The starting design is a 72-residue minibinder directed at a bacterial molybdopterin synthase sulfur carrier subunit.

Target: MQIQLFATYRDIVNAKTVDVPVTESMTTIKELLQSLINLFPAFQKELFLDETQLSLKPHVHIFVNGRNIIHLQGLNTPFTFKDEIALIPPVGGG

Starting design: MSKKEEKELIKSLKELKEITVYIAKKDIKGLKEYLKAIKKHPPSANKEFDKLLKDDKFMKNLMKFAIEMAKQ

A model of the two together, with the target as the first chain:
Amino acid sequence: MQIQLFATYRDIVNAKTVDVPVTESMTTIKELLQSLINLFPAFQKELFLDETQLSLKPHVHIFVNGRNIIHLQGLNTPFTFKDEIALIPPVGGG
Amino acid sequence: MSKKEEKELIKSLKELKEITVYIAKKDIKGLKEYLKAIKKHPPSANKEFDKLLKDDKFMKNLMKFAIEMAKQ
Repeated sequence: MQIQLFATYRDIVNAKTVDVPVTESMTTIKELLQSLINLFPAFQKELFLDETQLSLKPHVHIFVNGRNIIHLQGLNTPFTFKDEIALIPPVGGG
Repeated sequence: MSKKEEKELIKSLKELKEITVYIAKKDIKGLKEYLKAIKKHPPSANKEFDKLLKDDKFMKNLMKFAIEMAKQ
């Protein structure tokens, strides 16, 4: 599953995109992010407020086909292999 | 503003332009939602960047730019 990366998230991966392994049982954005963190552990503290993974950090935006998941089902938003997924960090150095 | 702060501002504006063009290519409603969100809750400690995000003229021009660039 390819994920589009922006700004400082590109520095973690040293690329504009990352291919994340997914299984047929993986259906939600939260599970996709857990697979990303398995590859790049630095994303744990960049994306999630704490180790519970219940809440994203402030100003972290995750898009499915150009729509922020806060307007969908949040971390429980389903995805398919056809979806365009992007991770957008806080912009402006803060 | 220091030279370091100016470089950070320019970098942030470049990143913001790229992000807004990407979103506009996928969904213009998503672009409007993103711009509204970062205006309401500015993501930065940089005073000049946050000031621009609260400037309605700047945000309108940024949206117009991103929509136009998304057509190319």

The binder's first helix lies across the target's Phe6, Phe63 and Ile88. Its second helix faces the target's Arg67 and His71, while the following loop and third helix meet the target's tail around Val91. All structures and binding effects described here are computed, not measured.

Each design is compared with the baseline, the best design up to that point. Replacements are always in the binder.

## Design 1: position 15

What does Glu15Pro, in the first helix, do to the starting design?

Prediction: It is predicted to weaken binding greatly. Glu15 rests against the target's Ala7, but with proline no reliable bound arrangement emerges. Proline lacks a backbone NH and may distort the helix here. The baseline stands.

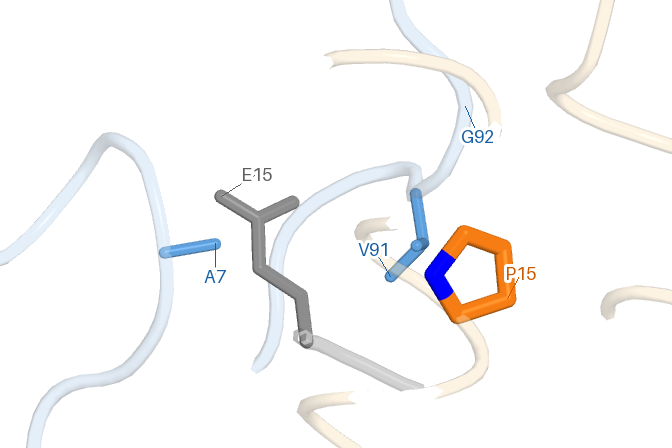
Glu15Pro, overlaid on the starting pose near Ala7, Val91 and Gly92, with the old side chain gray, the new one orange and target residues blue. The close-ups each come from a single predicted structure, whose polar contacts are dashed; the text follows the consensus of the predictions, so the two can differ.

## Design 2: position 22

How does Tyr22Phe, in the first helix, affect binding?

Prediction: Binding is expected to weaken, so Tyr22 stays. Both rings lie against the target's Gln4, Phe6 and Ala86, although the binder's Lys29 loses contact with the target's Arg67. The hydroxyl seems to matter, but the contacts do not show why.

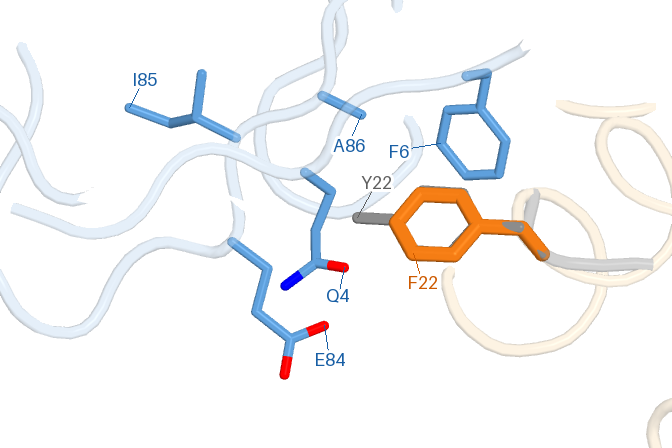
Tyr22Phe beside the target's Gln4, Phe6 and Ala86.

## Design 3: position 15

What follows from Glu15Asn?

Prediction: Modelled binding is about the same, and Glu15 is kept. Asparagine still touches the target's Ala7, while the binder's Lys29 and Ser44 lose their contacts with the target's Arg67 and Gly92. The negative charge looks dispensable, which suggests that proline's problem lies in the backbone.

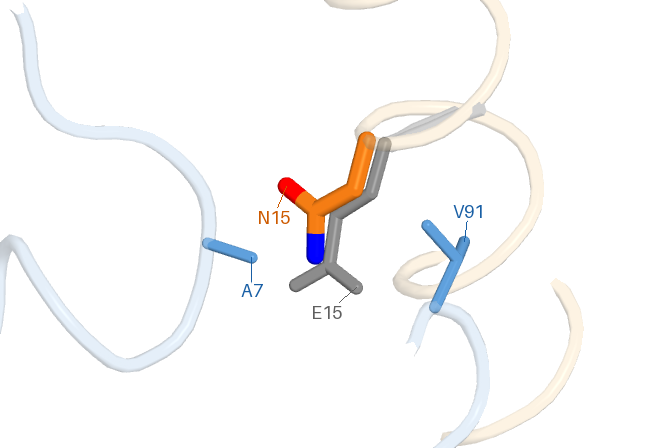
Glu15Asn with the target's Ala7 and Val91.

## Design 4: positions 27 and 37

What happens when Asp27Ser, in the first loop, accompanies Ala37Glu, in the second helix?

Prediction: The pair is predicted to strengthen binding and becomes the baseline. Serine keeps aspartate's contact with the target's Gly66 but not with Arg67. Glutamate, like alanine, only grazes the target's His61, and also brushes Ile70. The binder's Tyr34 loses contact with the target's Ile88. These shifts do not explain the gain, and neither replacement can be credited alone.

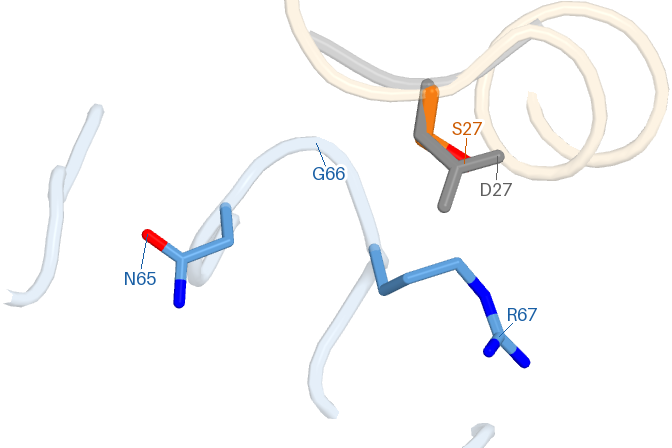
Asp27Ser near the target's Asn65, Gly66 and Arg67.

## Design 5: position 33

How does Glu33Leu, in the second helix, fare?

Prediction: Little change in binding is expected. Leucine keeps the contact with the target's His71 but gives up glutamate's salt bridge to Arg67, so that charge pair appears to add little net benefit. Glu33 remains.

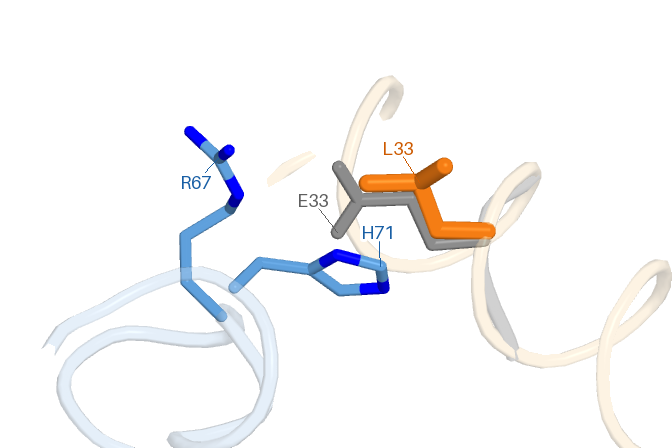
Glu33Leu facing the target's Arg67 and His71.

## Design 6: position 43

What is the effect of Pro43Leu, in the loop after the second helix?

Prediction: Computed binding holds steady, and the baseline keeps proline. Leucine still meets the target's His59 and Pro90 but not Val91. The binder's Pro-neighboring loop also shifts its hold, with His41 trading a backbone hydrogen bond to the target's His59 for simple packing.

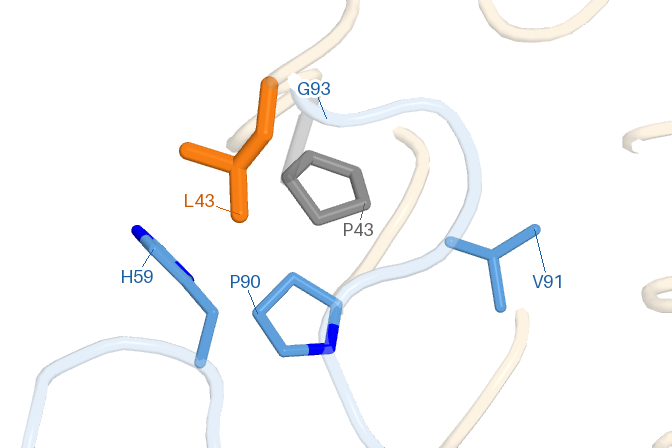
Pro43Leu among the target's His59, Pro90 and Val91.

## Design 7: position 16

What does Leu16Ile, in the first helix, change?

Prediction: It leaves predicted binding much as it was. Leucine only skims the target's Val91, whereas isoleucine settles against it. The closer nonpolar contact brings no evident advantage, and Leu16 stays.

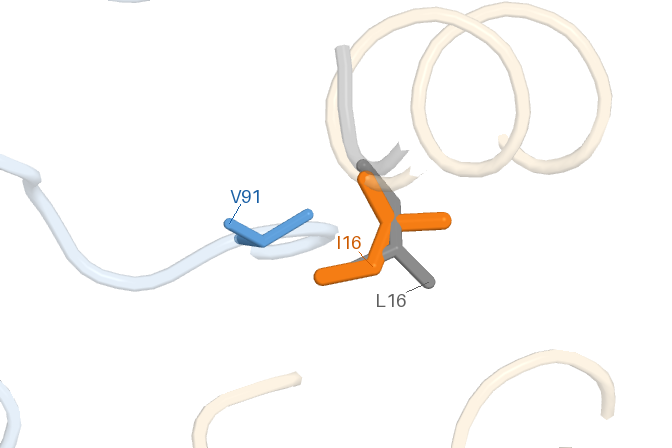
Leu16Ile next to the target's Val91.

## Design 8: positions 16 and 33

How do Leu16Phe and Glu33Lys act together?

Prediction: They are predicted to weaken binding and are dropped. Phenylalanine and the binder's Ile38 both come to rest on the target's Val91. Lysine keeps the contact with the target's His71 but loses the salt bridge to Arg67. Since Leu33 loses that bridge without penalty, repulsion from Arg67 or crowding by phenylalanine is a likelier cause, though the two cannot be separated.

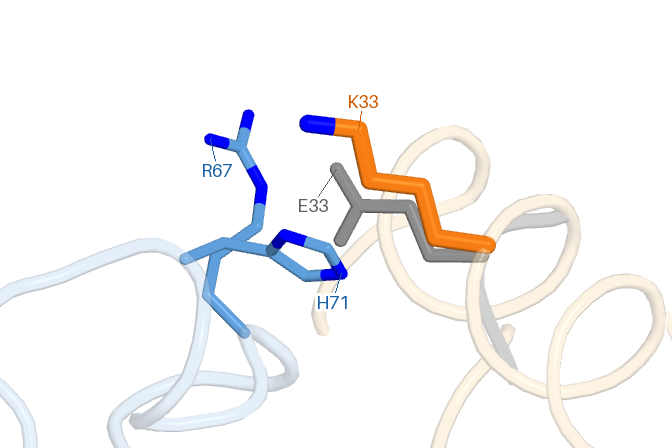
Glu33Lys with the target's Arg67 and His71.

## Design 9: position 26

What comes of Lys26Tyr, at the end of the first helix?

Prediction: No clear shift in binding is computed, so Lys26 is retained. Tyrosine swaps the salt bridge to the target's Glu84 for a hydrogen bond and still touches Asn65. Contact with the target's Gly66 passes to the binder's Ile23. A neutral donor seems to serve Glu84 about as well as a charged one.

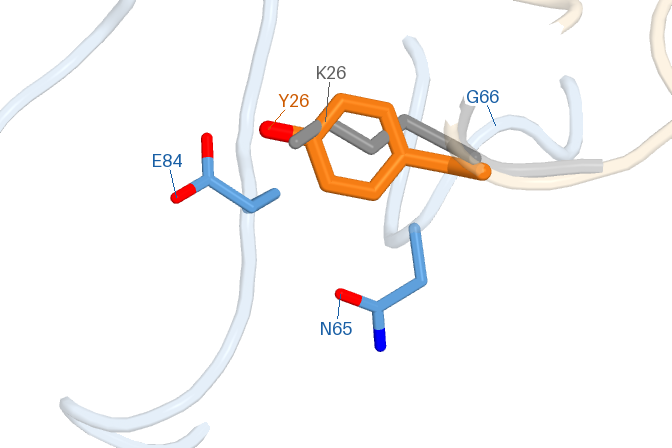
Lys26Tyr beside the target's Asn65, Gly66 and Glu84.

## Design 10: positions 18 and 49

What results from Glu18Pro, in the first helix, with Phe49Leu, in the third?

Prediction: Binding is expected to stay similar, and neither is adopted. Proline loses the salt bridge to the target's Arg10 and only grazes Phe6. Leucine keeps the target's Val91 but releases Gly92, while the binder's Leu16 closes on Val91. The contacts do not explain why proline is tolerated here but not at position 15.

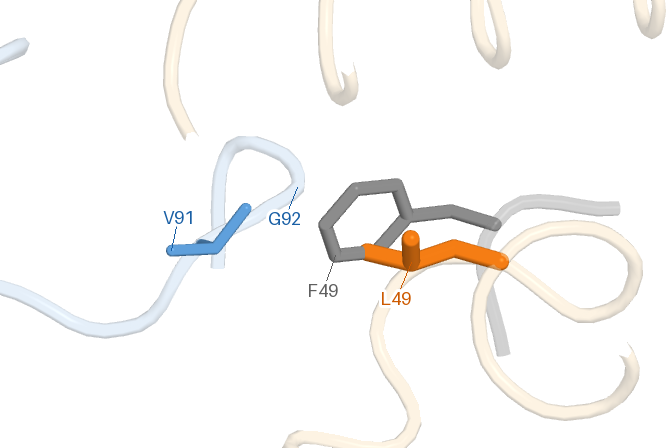
Phe49Leu near the target's Val91 and Gly92.

## Design 11: positions 29 and 49

How does Lys29Gln, in the second helix, combine with Phe49Met?

Prediction: The combination makes little difference to modelled binding and is set aside. Glutamine removes a positive charge near the target's Arg67 and makes only slight contact with it. Methionine holds the target's Val91 but not Gly92, and the binder's Leu16 again meets Val91. Position 49 seems not to need a ring.

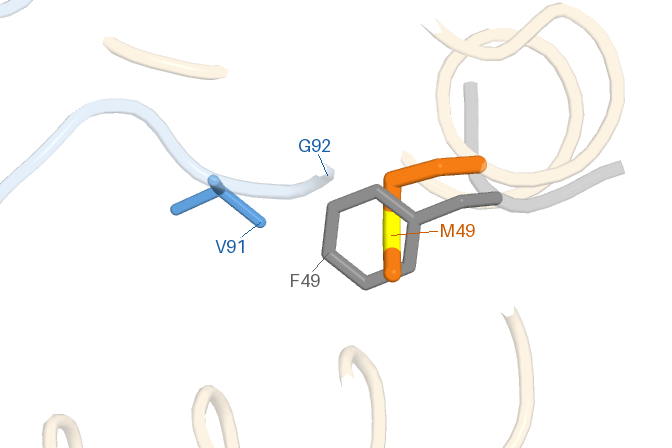
Phe49Met against the target's Val91 and Gly92.

## Design 12: position 19

What does Ile19Tyr, in the first helix, do?

Prediction: It is predicted to strengthen binding and joins the baseline. Tyrosine keeps isoleucine's contacts with the target's Phe6 and Ile88 and extends to Pro89 and Val91, probably covering this nonpolar patch more fully. The binder's Glu15 leaves the target's Ala7 to hydrogen-bond with the Gly92 backbone. The binder's Leu16 also meets Val91, while its Phe49 releases Gly92.

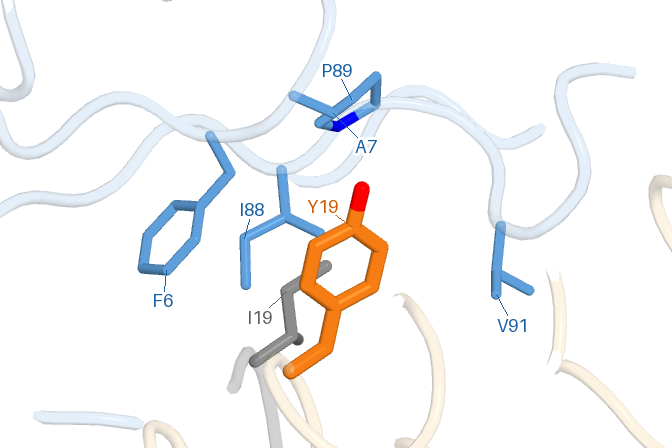
Ile19Tyr among the target's Phe6, Ile88, Pro89 and Val91.

## Design 13: position 37

How does the shorter side chain of Glu37Asp fare?

Prediction: Expected binding barely moves, and Glu37 stays. Glutamate only brushes the target's His61 and Ile70, whereas aspartate touches and hydrogen-bonds to His71. Losses elsewhere may offset this, as the binder's Glu33, Pro43 and Ser44 stop packing against the target's Arg67, His59 and Gly92, respectively.

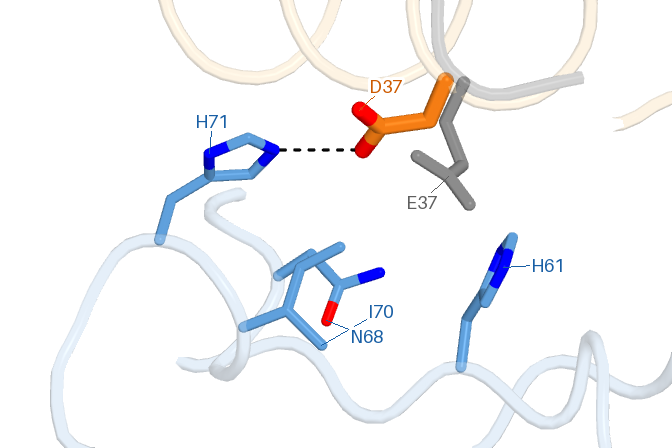
Glu37Asp near the target's His61, Ile70 and His71.

## Design 14: position 29

What is the outcome of Lys29Val?

Prediction: Binding is predicted to be essentially unchanged. Valine still touches the target's Arg67, without placing a positive charge beside it. Together with the glutamine design, this suggests that any repulsion is mild. The baseline keeps Lys29.

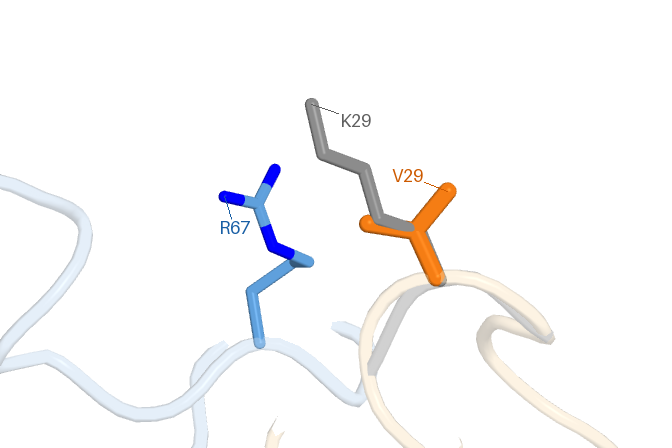
Lys29Val beside the target's Arg67.

## Design 15: position 19

What happens with Tyr19Leu?

Prediction: Leucine is predicted to weaken binding sharply, so tyrosine stays. It keeps the target's Phe6 and Ile88 but no longer reaches Pro89 or Val91. The binder's Glu15 loses its hydrogen bond to the target's Gly92 and returns to Ala7, while Phe49 regains Gly92. This resembles the isoleucine arrangement, supporting the idea that tyrosine's reach matters, though it does not fully explain the size of the loss.

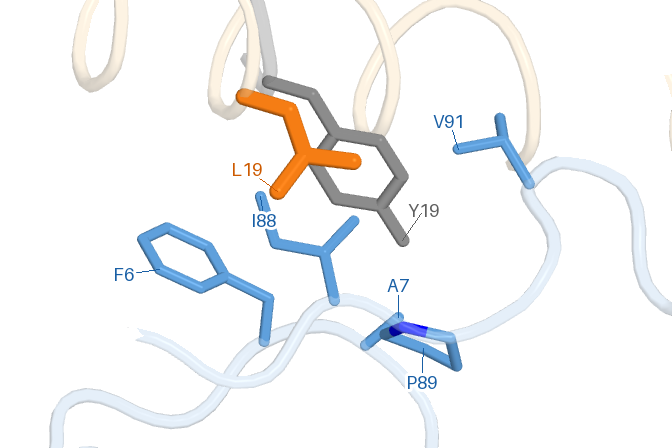
Tyr19Leu with the target's Phe6, Ile88, Pro89 and Val91.

## Design 16: positions 27 and 43

What do the loop replacements Ser27Gly and Pro43Asn do together?

Prediction: Weaker binding is computed, and both are discarded. Glycine loses serine's contact with the target's Gly66. Asparagine touches the target's His59 and Gly94 but lacks the Val91 contact and the backbone hydrogen bond to Gly94 that proline makes in this baseline. The binder's Glu15 also loses its bond to the target's Gly92, although His41 and Phe49 gain some packing. Either replacement could loosen its loop, and neither is tested alone.

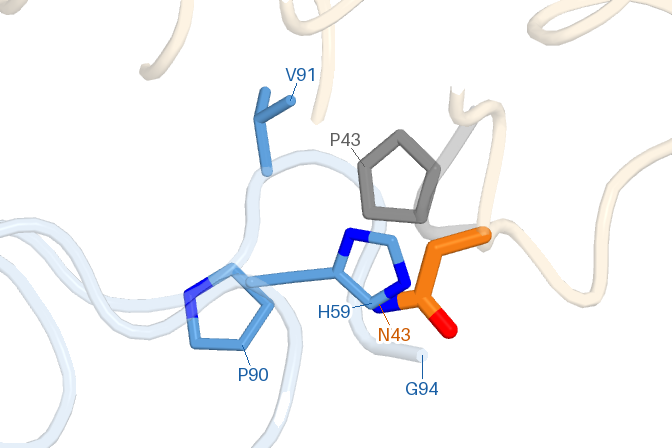
Pro43Asn near the target's His59, Val91 and Gly94.

## Design 17: position 16

How does Leu16Ile behave with Tyr19 present?

Prediction: Modelled binding is again about level, and Leu16 remains. This time leucine sits against the target's Val91 and isoleucine only skims it. The binder's Pro43 and Ser44 also lose some packing. Small differences in fit at position 16 appear to matter little.

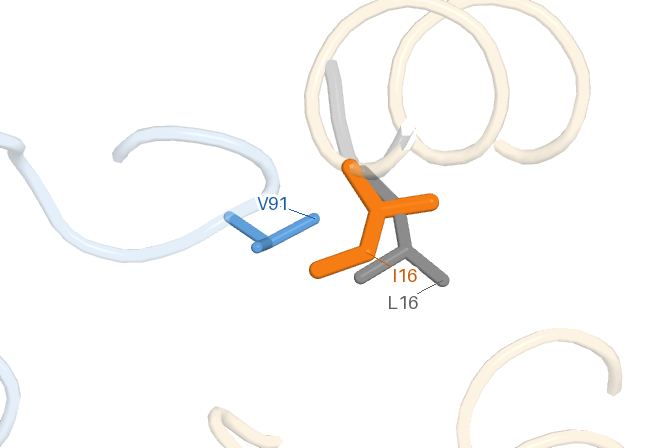
Leu16Ile alongside the target's Val91.

## What the target wants

The best design overall is Design 12, which carries Ile19Tyr, Asp27Ser and Ala37Glu. It has a confidently modelled interface and is predicted to bind more strongly than the starting design.

Final design: MSKKEEKELIKSLKELKEYTVYIAKKSIKGLKEYLKEIKKHPPSANKEFDKLLKDDKFMKNLMKFAIEMAKQ

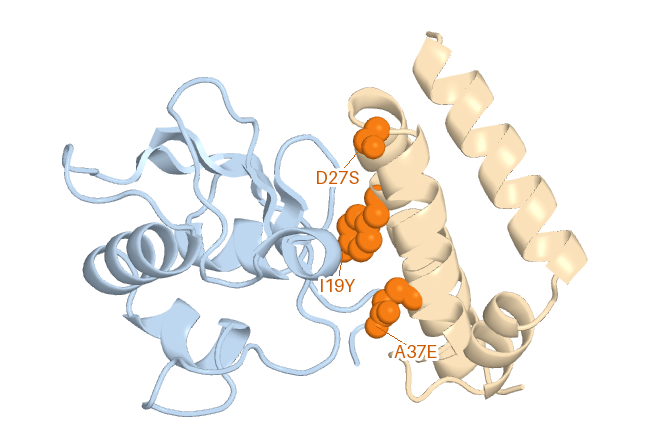
The final complex, with the target pale blue, the binder pale orange and side chains that differ from the start as orange spheres.

The predictions favor two tyrosines on the binder's first helix. Tyr19 spans the target's Phe6, Ile88, Pro89 and Val91, where smaller aliphatic residues fall short. Tyr22 covers the target's Gln4, Phe6 and Ala86 and does better than phenylalanine. The binder's Ile23 and Tyr34 add packing on the target's Phe63, though neither is varied. Ser27 and Glu37 are favored as a pair, with aspartate also acceptable at 37.

Elsewhere the predictions allow more freedom. Binder positions 16 and 49 accept several nonpolar side chains near the target's Val91, and position 26 accepts a charged or neutral donor for Glu84. No single salt bridge appears essential. They argue against proline at 15, leucine at 19, and the combinations of Phe16 with Lys33 and Gly27 with Asn43.